# Editing an antibody Fv against a DUF1934 protein

The target is a DUF1934 domain-containing protein from Bacillota: MNNIKMKITTVQTVDDAGNEDIIELVTEASMEHEHDYIIVNYDESDITESKGTRTRLKIYKDRLIVTKVGTLSSRMEFEENKSYSNLYTTPYGNFDLNFNTIAYKNGLDEHGKGTISIEYRIIFSGSEESYNKMIIDIF

The starting Fv, numbered sequentially along each chain: VH: QVQLVQSGAEVKKPGSSVKVSCKASGGTFSLNAYSWVRQAPGQGLEWMGRIYVMFGFTNYAQKFQGRVTITADKSTSTAYMELSSLRSEDTAVYYCARGWHMGLYYVGGFKYWGQGTLVTVSS VL: DIQMTQSPSSVSASVGDRVTITCRASQGIGKALAWYQQTPGKAPKLLIYAASNLASGVPSRFSGSGSGTDFTLTISSLQPEDFATYYCQQYYYPPYTFGPGTKVDIK

Every structure and outcome here comes from computer prediction, with no experimental measurement behind it.

## Design 1: VH S30→E, F55→W, Y106→V and G108→D

These four edits are predicted to impair binding severely. In the starting Fv, the parent sequence for now, VH S30 hydrogen-bonds to target S125 and E128, VH F55 rests against target T90 and F95, and VH Y106 contacts target E49. VH G108 grazes target I47. The variant cannot be placed reliably, so its contacts are unknown, though a glutamate near target E128 could cause repulsion.

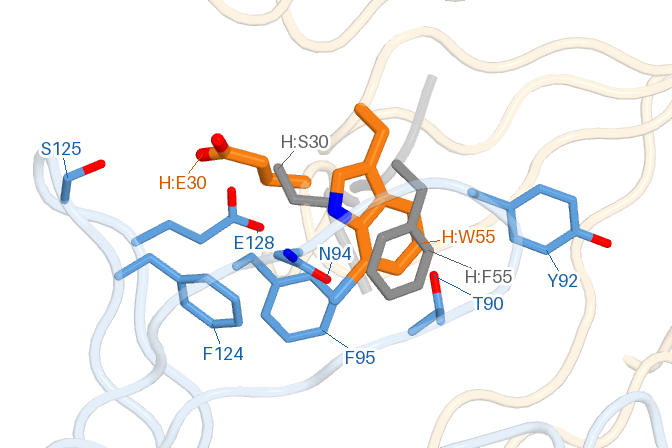
VH F55→W and S30→E near target T90, F95 and E128, with old side chains in gray, new ones in orange and target residues in blue. Each close-up shows one of several predicted models, with close polar atoms joined by dashes; the discussion ignores those that don't recur across predictions.

## Design 2: VH T28→P, F57→T, Y105→G and Y106→L

Predicted affinity is much lower. The parent's VH F57, Y105 and Y106 lie against target Y92, T48 and E49, respectively, while VH T28 skims the area around target E128. No dependable arrangement emerges for the new complex. Removing three aromatic rings may cost too much contact surface.

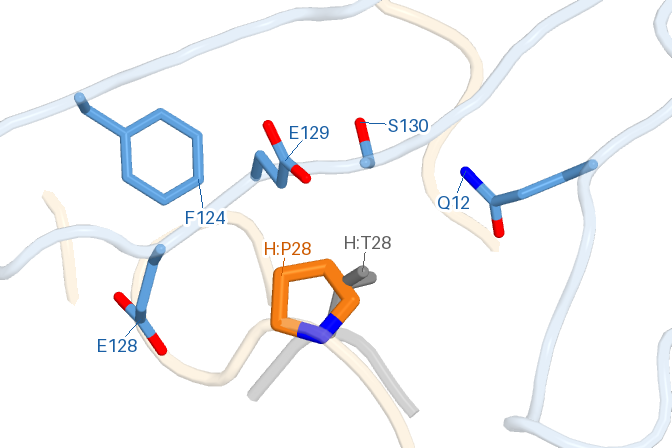
VH T28→P beside target Q12, F124 and E128–S130.

## Design 3: VH R50→Y, F55→Y and R98→T, with VL A32→G

This design is predicted to bind far worse. VH R50 and R98 originally form salt bridges with target E49 and D21, which tyrosine and threonine cannot reproduce. The other edits add a hydroxyl to the ring beside target F95 and trim a residue near target D46. The variant's position is uncertain, so blaming the lost charges is only an inference.

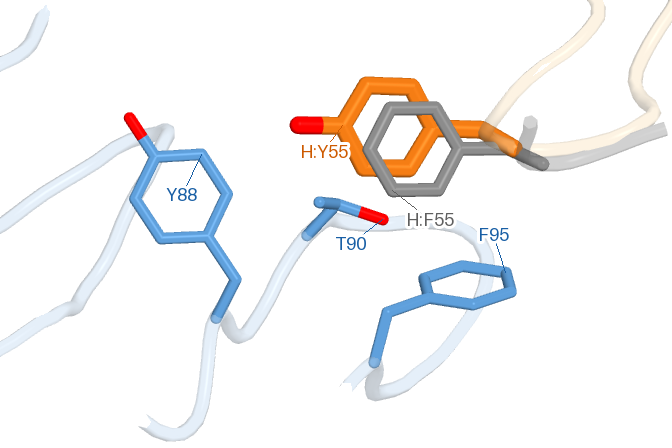
VH F55→Y near target Y88, T90 and F95, with the variant overlaid on the earlier design's pose.

## Design 4: VH F57→Y, G103→S and V107→N, with VL K31→R

The combination is predicted to be neutral, and the parent sequence stays. VH Y57 keeps the contact with target Y92. VH S103 gains a backbone hydrogen bond to target Y88, and VL R31 gains one to target D46. VH N107 trades hydrophobic contact with target I23 for a hydrogen bond to target E49. Meanwhile, VH M102 loses its hold on target T10 and I23, so gains and losses may cancel.

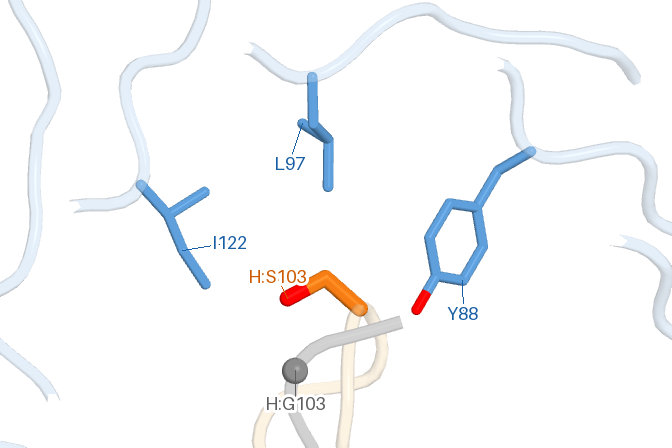
VH G103→S near target Y88, L97 and I122, with the old binder overlaid on the new pose.

## Design 5: VH F55→K, F57→W and Y105→D, with VL Y92→K

These edits are expected to reduce affinity. VH D105 makes a salt bridge with target K68 but also sits close to target E44, a like charge. VH K55 keeps contact with target F95 and loses T90, while VH W57 spans target Y92 and F95. VL K92 gives up most of the tyrosine's contact with target D46 and K51. The new charges may be poor substitutes for ring surfaces.

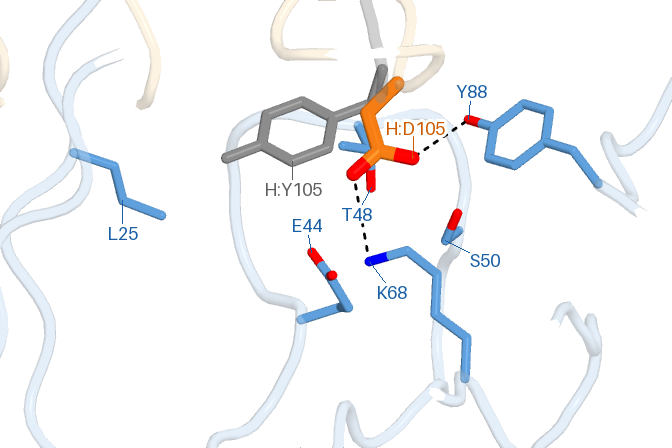
VH Y105→D among target L25, E44, T48 and K68.

## Design 6: VH T28→I and Y105→H

The pair is predicted to improve binding and becomes the parent sequence. Where threonine made only glancing contact, VH I28 settles against target E128, E129 and S130. VH H105 retains the tyrosine's contact with target T48, adds L25 and E44, and hydrogen-bonds to target Y42. A compact polar ring plausibly suits this mixed patch, and the backbone of VH L104 now bonds to target K68. Either edit could account for the gain.

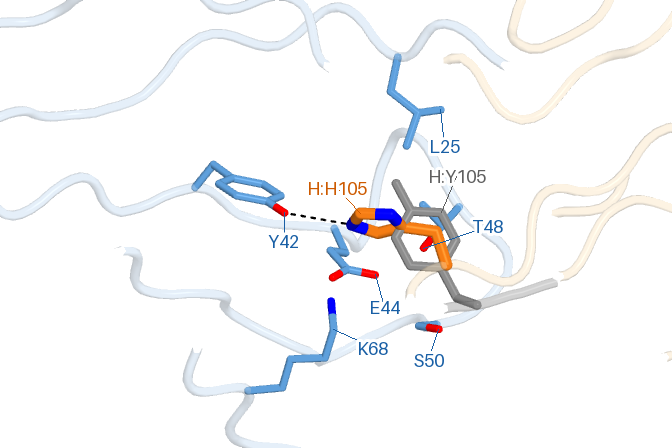
VH Y105→H among target L25, Y42, E44 and T48.

## Design 7: VH M54→I and H101→D, with VL K31→R and Y91→F

Predicted affinity is higher, and all four edits carry forward. VH D101 hydrogen-bonds to target Q12, which histidine only brushed in the parent. VL R31 keeps its backbone bond to target D46 and lies more closely against it. VH I54 preserves hydrophobic contact with target F95 and F124, and VL F91 stays peripheral. Some bonds disappear, including that from VH H105 to target Y42, so the contacts only partly explain the result.

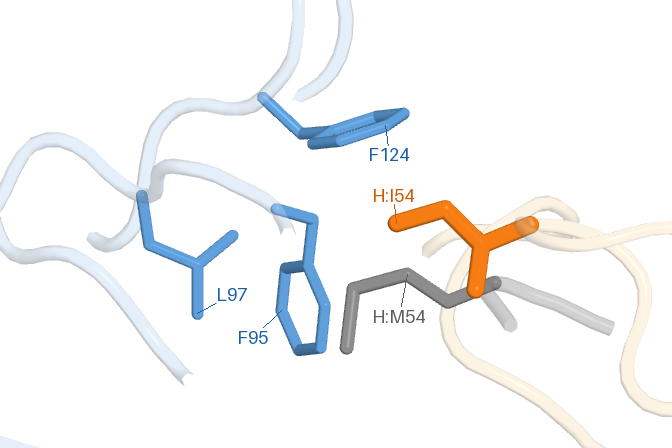
VH M54→I beside target F95, L97 and F124.

## Design 8: VH F57→W, L104→I and Y106→I, with VL A32→F

This set is predicted to be strongly deleterious. VH W57 spreads from target Y92 onto T48, T90 and P91, and VH I104 exchanges target M76 for V66, F78 and Y120. VH I106 and VL F32 both reach target E44, but VL position 32 loses its backbone bond to target D46. VH Y52 also loses target E49 and Y92. The bulkier residues may disturb the fit around these loops despite making new contacts.

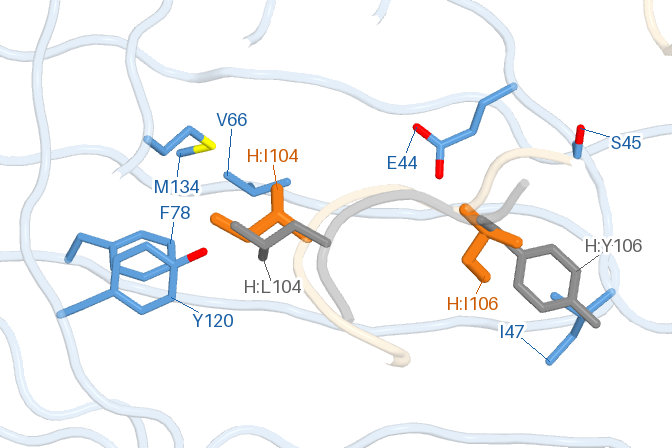
VH L104→I and Y106→I with target E44, I47, V66, F78, Y120 and M134.

## Design 9: VH R50→N and F55→H

The Fv is predicted to bind worse with these two edits. VH R50 had a salt bridge to target E49 and a hydrogen bond to target Y92, whereas the shorter, neutral asparagine makes no lasting contact. VH H55 bonds to the backbone of target N94 but loses target F95. Both the missing charge pair and the missing aromatic contact could matter.

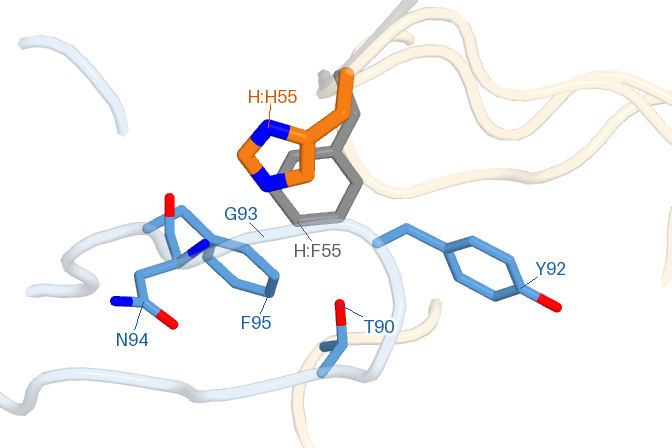
VH F55→H alongside target Y92, G93, N94 and F95.

## Design 10: VH S30→K, I54→K, L104→I and V107→I

Together these are predicted to impair binding. VH K30 loses serine's hydrogen bond to target E128 and forms no salt bridge in its place. Neither it nor VH K54 keeps contact with target F124, a hydrophobic residue that probably makes a poor neighbor for lysine. VH I104 adds target F78 and VH I107 sits more snugly against target I23 and I47, apparently without compensating.

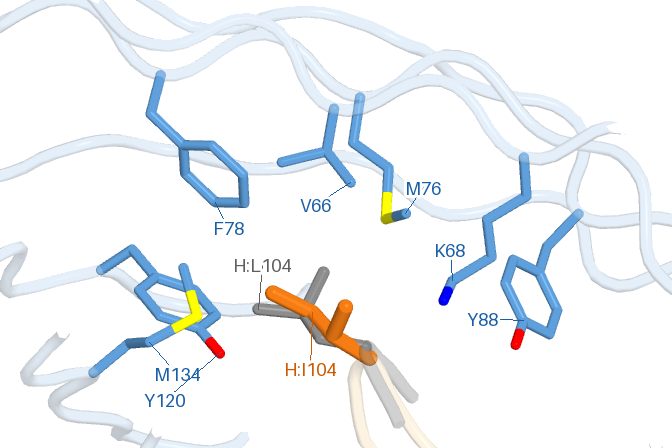
VH L104→I among target K68, M76, F78 and M134.

## Design 11: VH N32→L, G103→L and L104→F, with VL Y93→D

These edits are expected to enhance affinity, giving a new parent sequence. Glycine offered no side chain, but VH L103 nestles among target Y88, F95, L97 and I122, and its backbone bonds to Y88. VL D93 forms a salt bridge with target K51 where tyrosine had no stable contact. VH F104 keeps leucine's partners, and VH L32 makes no persistent target contact. The filled hydrophobic patch and new charge pair are the likeliest contributors.

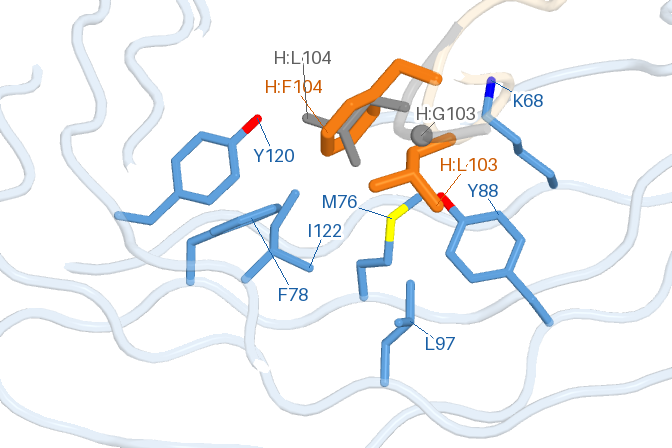
VH L104→F and G103→L among target M76, Y88, L97 and I122.

## Design 12: VH L31→Y, Y52→W, W100→Y and F104→L

Predicted affinity is essentially unchanged, so the parent is retained. VH Y31 still contacts target F95, L97 and F124, and VH Y100 still covers target D21 and I23. VH W52 keeps target Y92 but drops the hydrogen bond to E49. VH L104 holds target M76 and M134 and adds F78 and Y120. These positions seem to tolerate such exchanges, although opposing effects could be hidden.

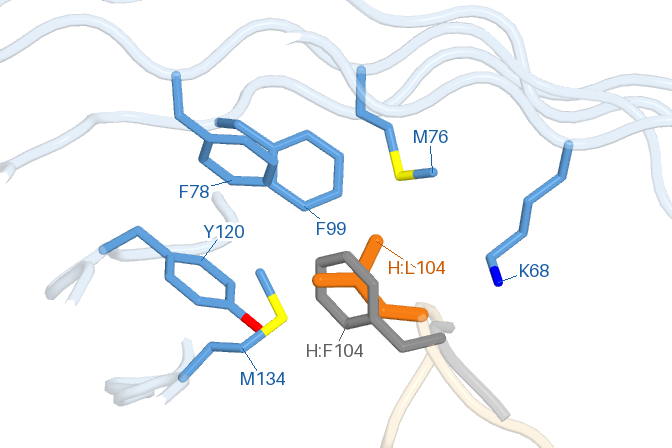
VH F104→L among target M76, F78, Y120 and M134.

## Design 13: VH I28→F, Y52→E and Y112→F, with VL S56→N

A large drop in affinity is predicted. VH E52 replaces a hydrogen bond to target E49 with a nearby like charge, a plausible source of repulsion. VH F112 lacks the hydroxyl that bonded to target D21. VH F28 extends toward target Q12 and I122 but leaves F124, and VH D101 loses its bond to target Q12. VL N56 gives up only a faint contact with target I22.

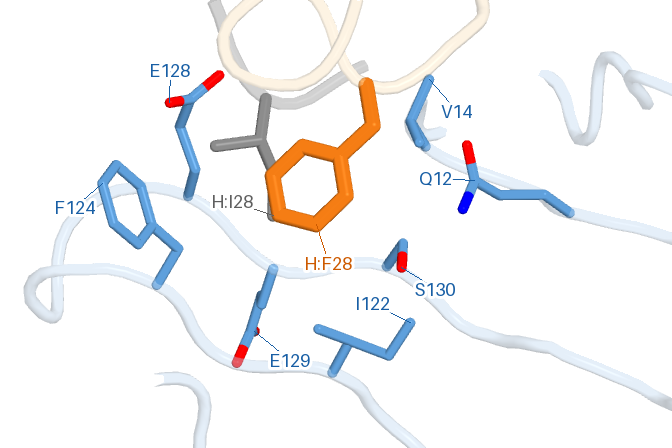
VH I28→F near target Q12, I122, F124 and E128–S130.

## Design 14: VH S30→Y, R50→N and I54→N, with VL R31→H

This combination is predicted to be deleterious. Removing the arginines breaks the salt bridges from VH R50 to target E49 and from VL R31 to target D46. VH Y30 shifts from target F124 to E128, and VH N54 keeps target F95 but also loses F124. The design probably suffers at both the acidic loop and the hydrophobic patch.

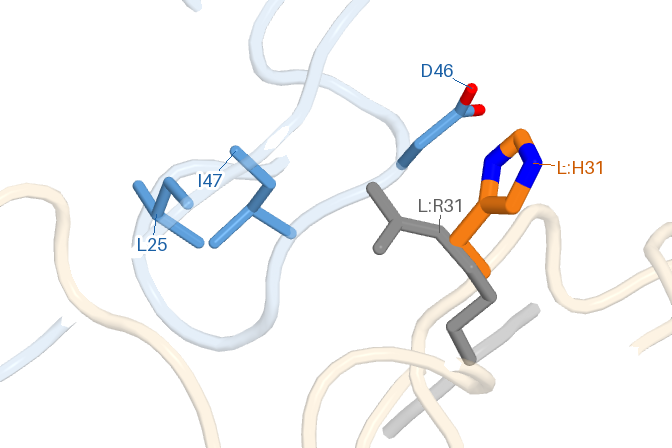
VL R31→H near target L25, D46 and I47.

## Design 15: VH Y106→F and VL A32→Y

Predicted affinity is lower with this pair. VH F106 moves from target T48 and L72 to I47. VL Y32 makes much broader contact than alanine, touching target S45, D46, I47 and K51. However, neighboring VL R31 loses both its salt bridge and its backbone bond to target D46, suggesting that the added ring displaces a useful interaction.

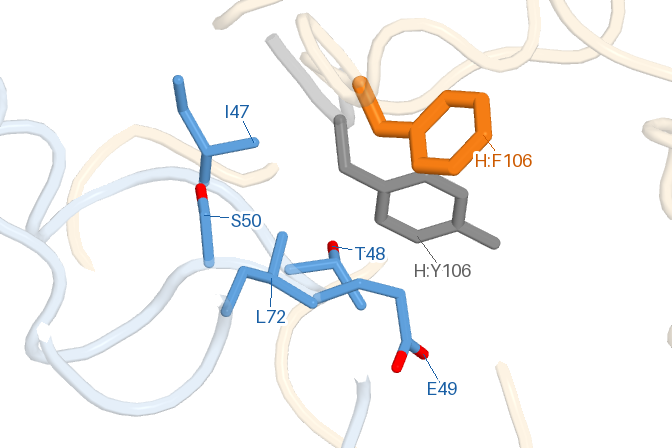
VH Y106→F near target I47, T48 and L72.

## The resulting Fv

Design 11 is the overall best, with a confidently modelled interface and much higher predicted affinity than the start. It carries VH T28→I, N32→L, M54→I, H101→D, G103→L, L104→F and Y105→H, plus VL K31→R, Y91→F and Y93→D.

Its sequence is: VH: QVQLVQSGAEVKKPGSSVKVSCKASGGIFSLLAYSWVRQAPGQGLEWMGRIYVIFGFTNYAQKFQGRVTITADKSTSTAYMELSSLRSEDTAVYYCARGWDMLFHYVGGFKYWGQGTLVTVSS VL: DIQMTQSPSSVSASVGDRVTITCRASQGIGRALAWYQQTPGKAPKLLIYAASNLASGVPSRFSGSGSGTDFTLTISSLQPEDFATYYCQQFYDPPYTFGPGTKVDIK

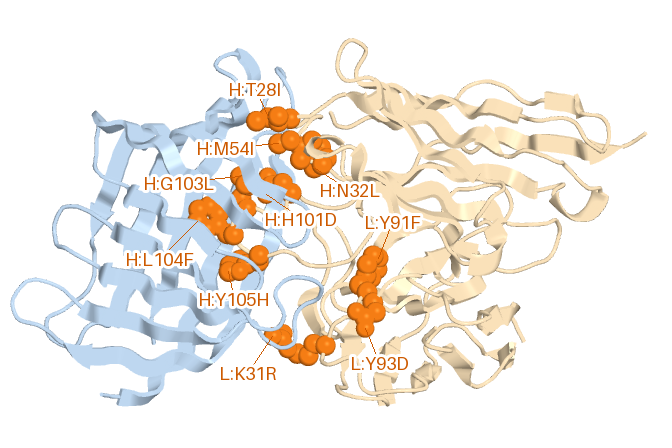
The final complex, with the target in pale blue, the binder in pale orange and side chains that differ from the start as orange spheres.

## What this target wants from a binder

Because every design combines edits, preferences at individual positions remain inferences. The predictions favor hydrophobic side chains over target Y88, F95, L97, I122 and F124, supplied by VH L31, I54, F55 and L103. VH I28 covers the edge of this patch, and VH F57 meets target Y92. Leucine or phenylalanine suits VH 104 beside target M76 and M134, histidine fits VH 105 near target L25 and Y42, and an aromatic ring at VH 100 covers target D21 and I23.

The favored polar contacts are specific. VH R50 pairs with target E49, VL R31 with target D46, and VL D93 with target K51. VH Y52, D101 and Y112 hydrogen-bond to target E49, Q12 and D21, respectively.

The predictions argue against acidic residues close to target E44 or E49, lysine or asparagine at VH 54, and large rings at VL 32. Every design that replaces VH S30, R50, F55 or Y106, or VL A32, is predicted to bind worse, so those are sensible residues to keep.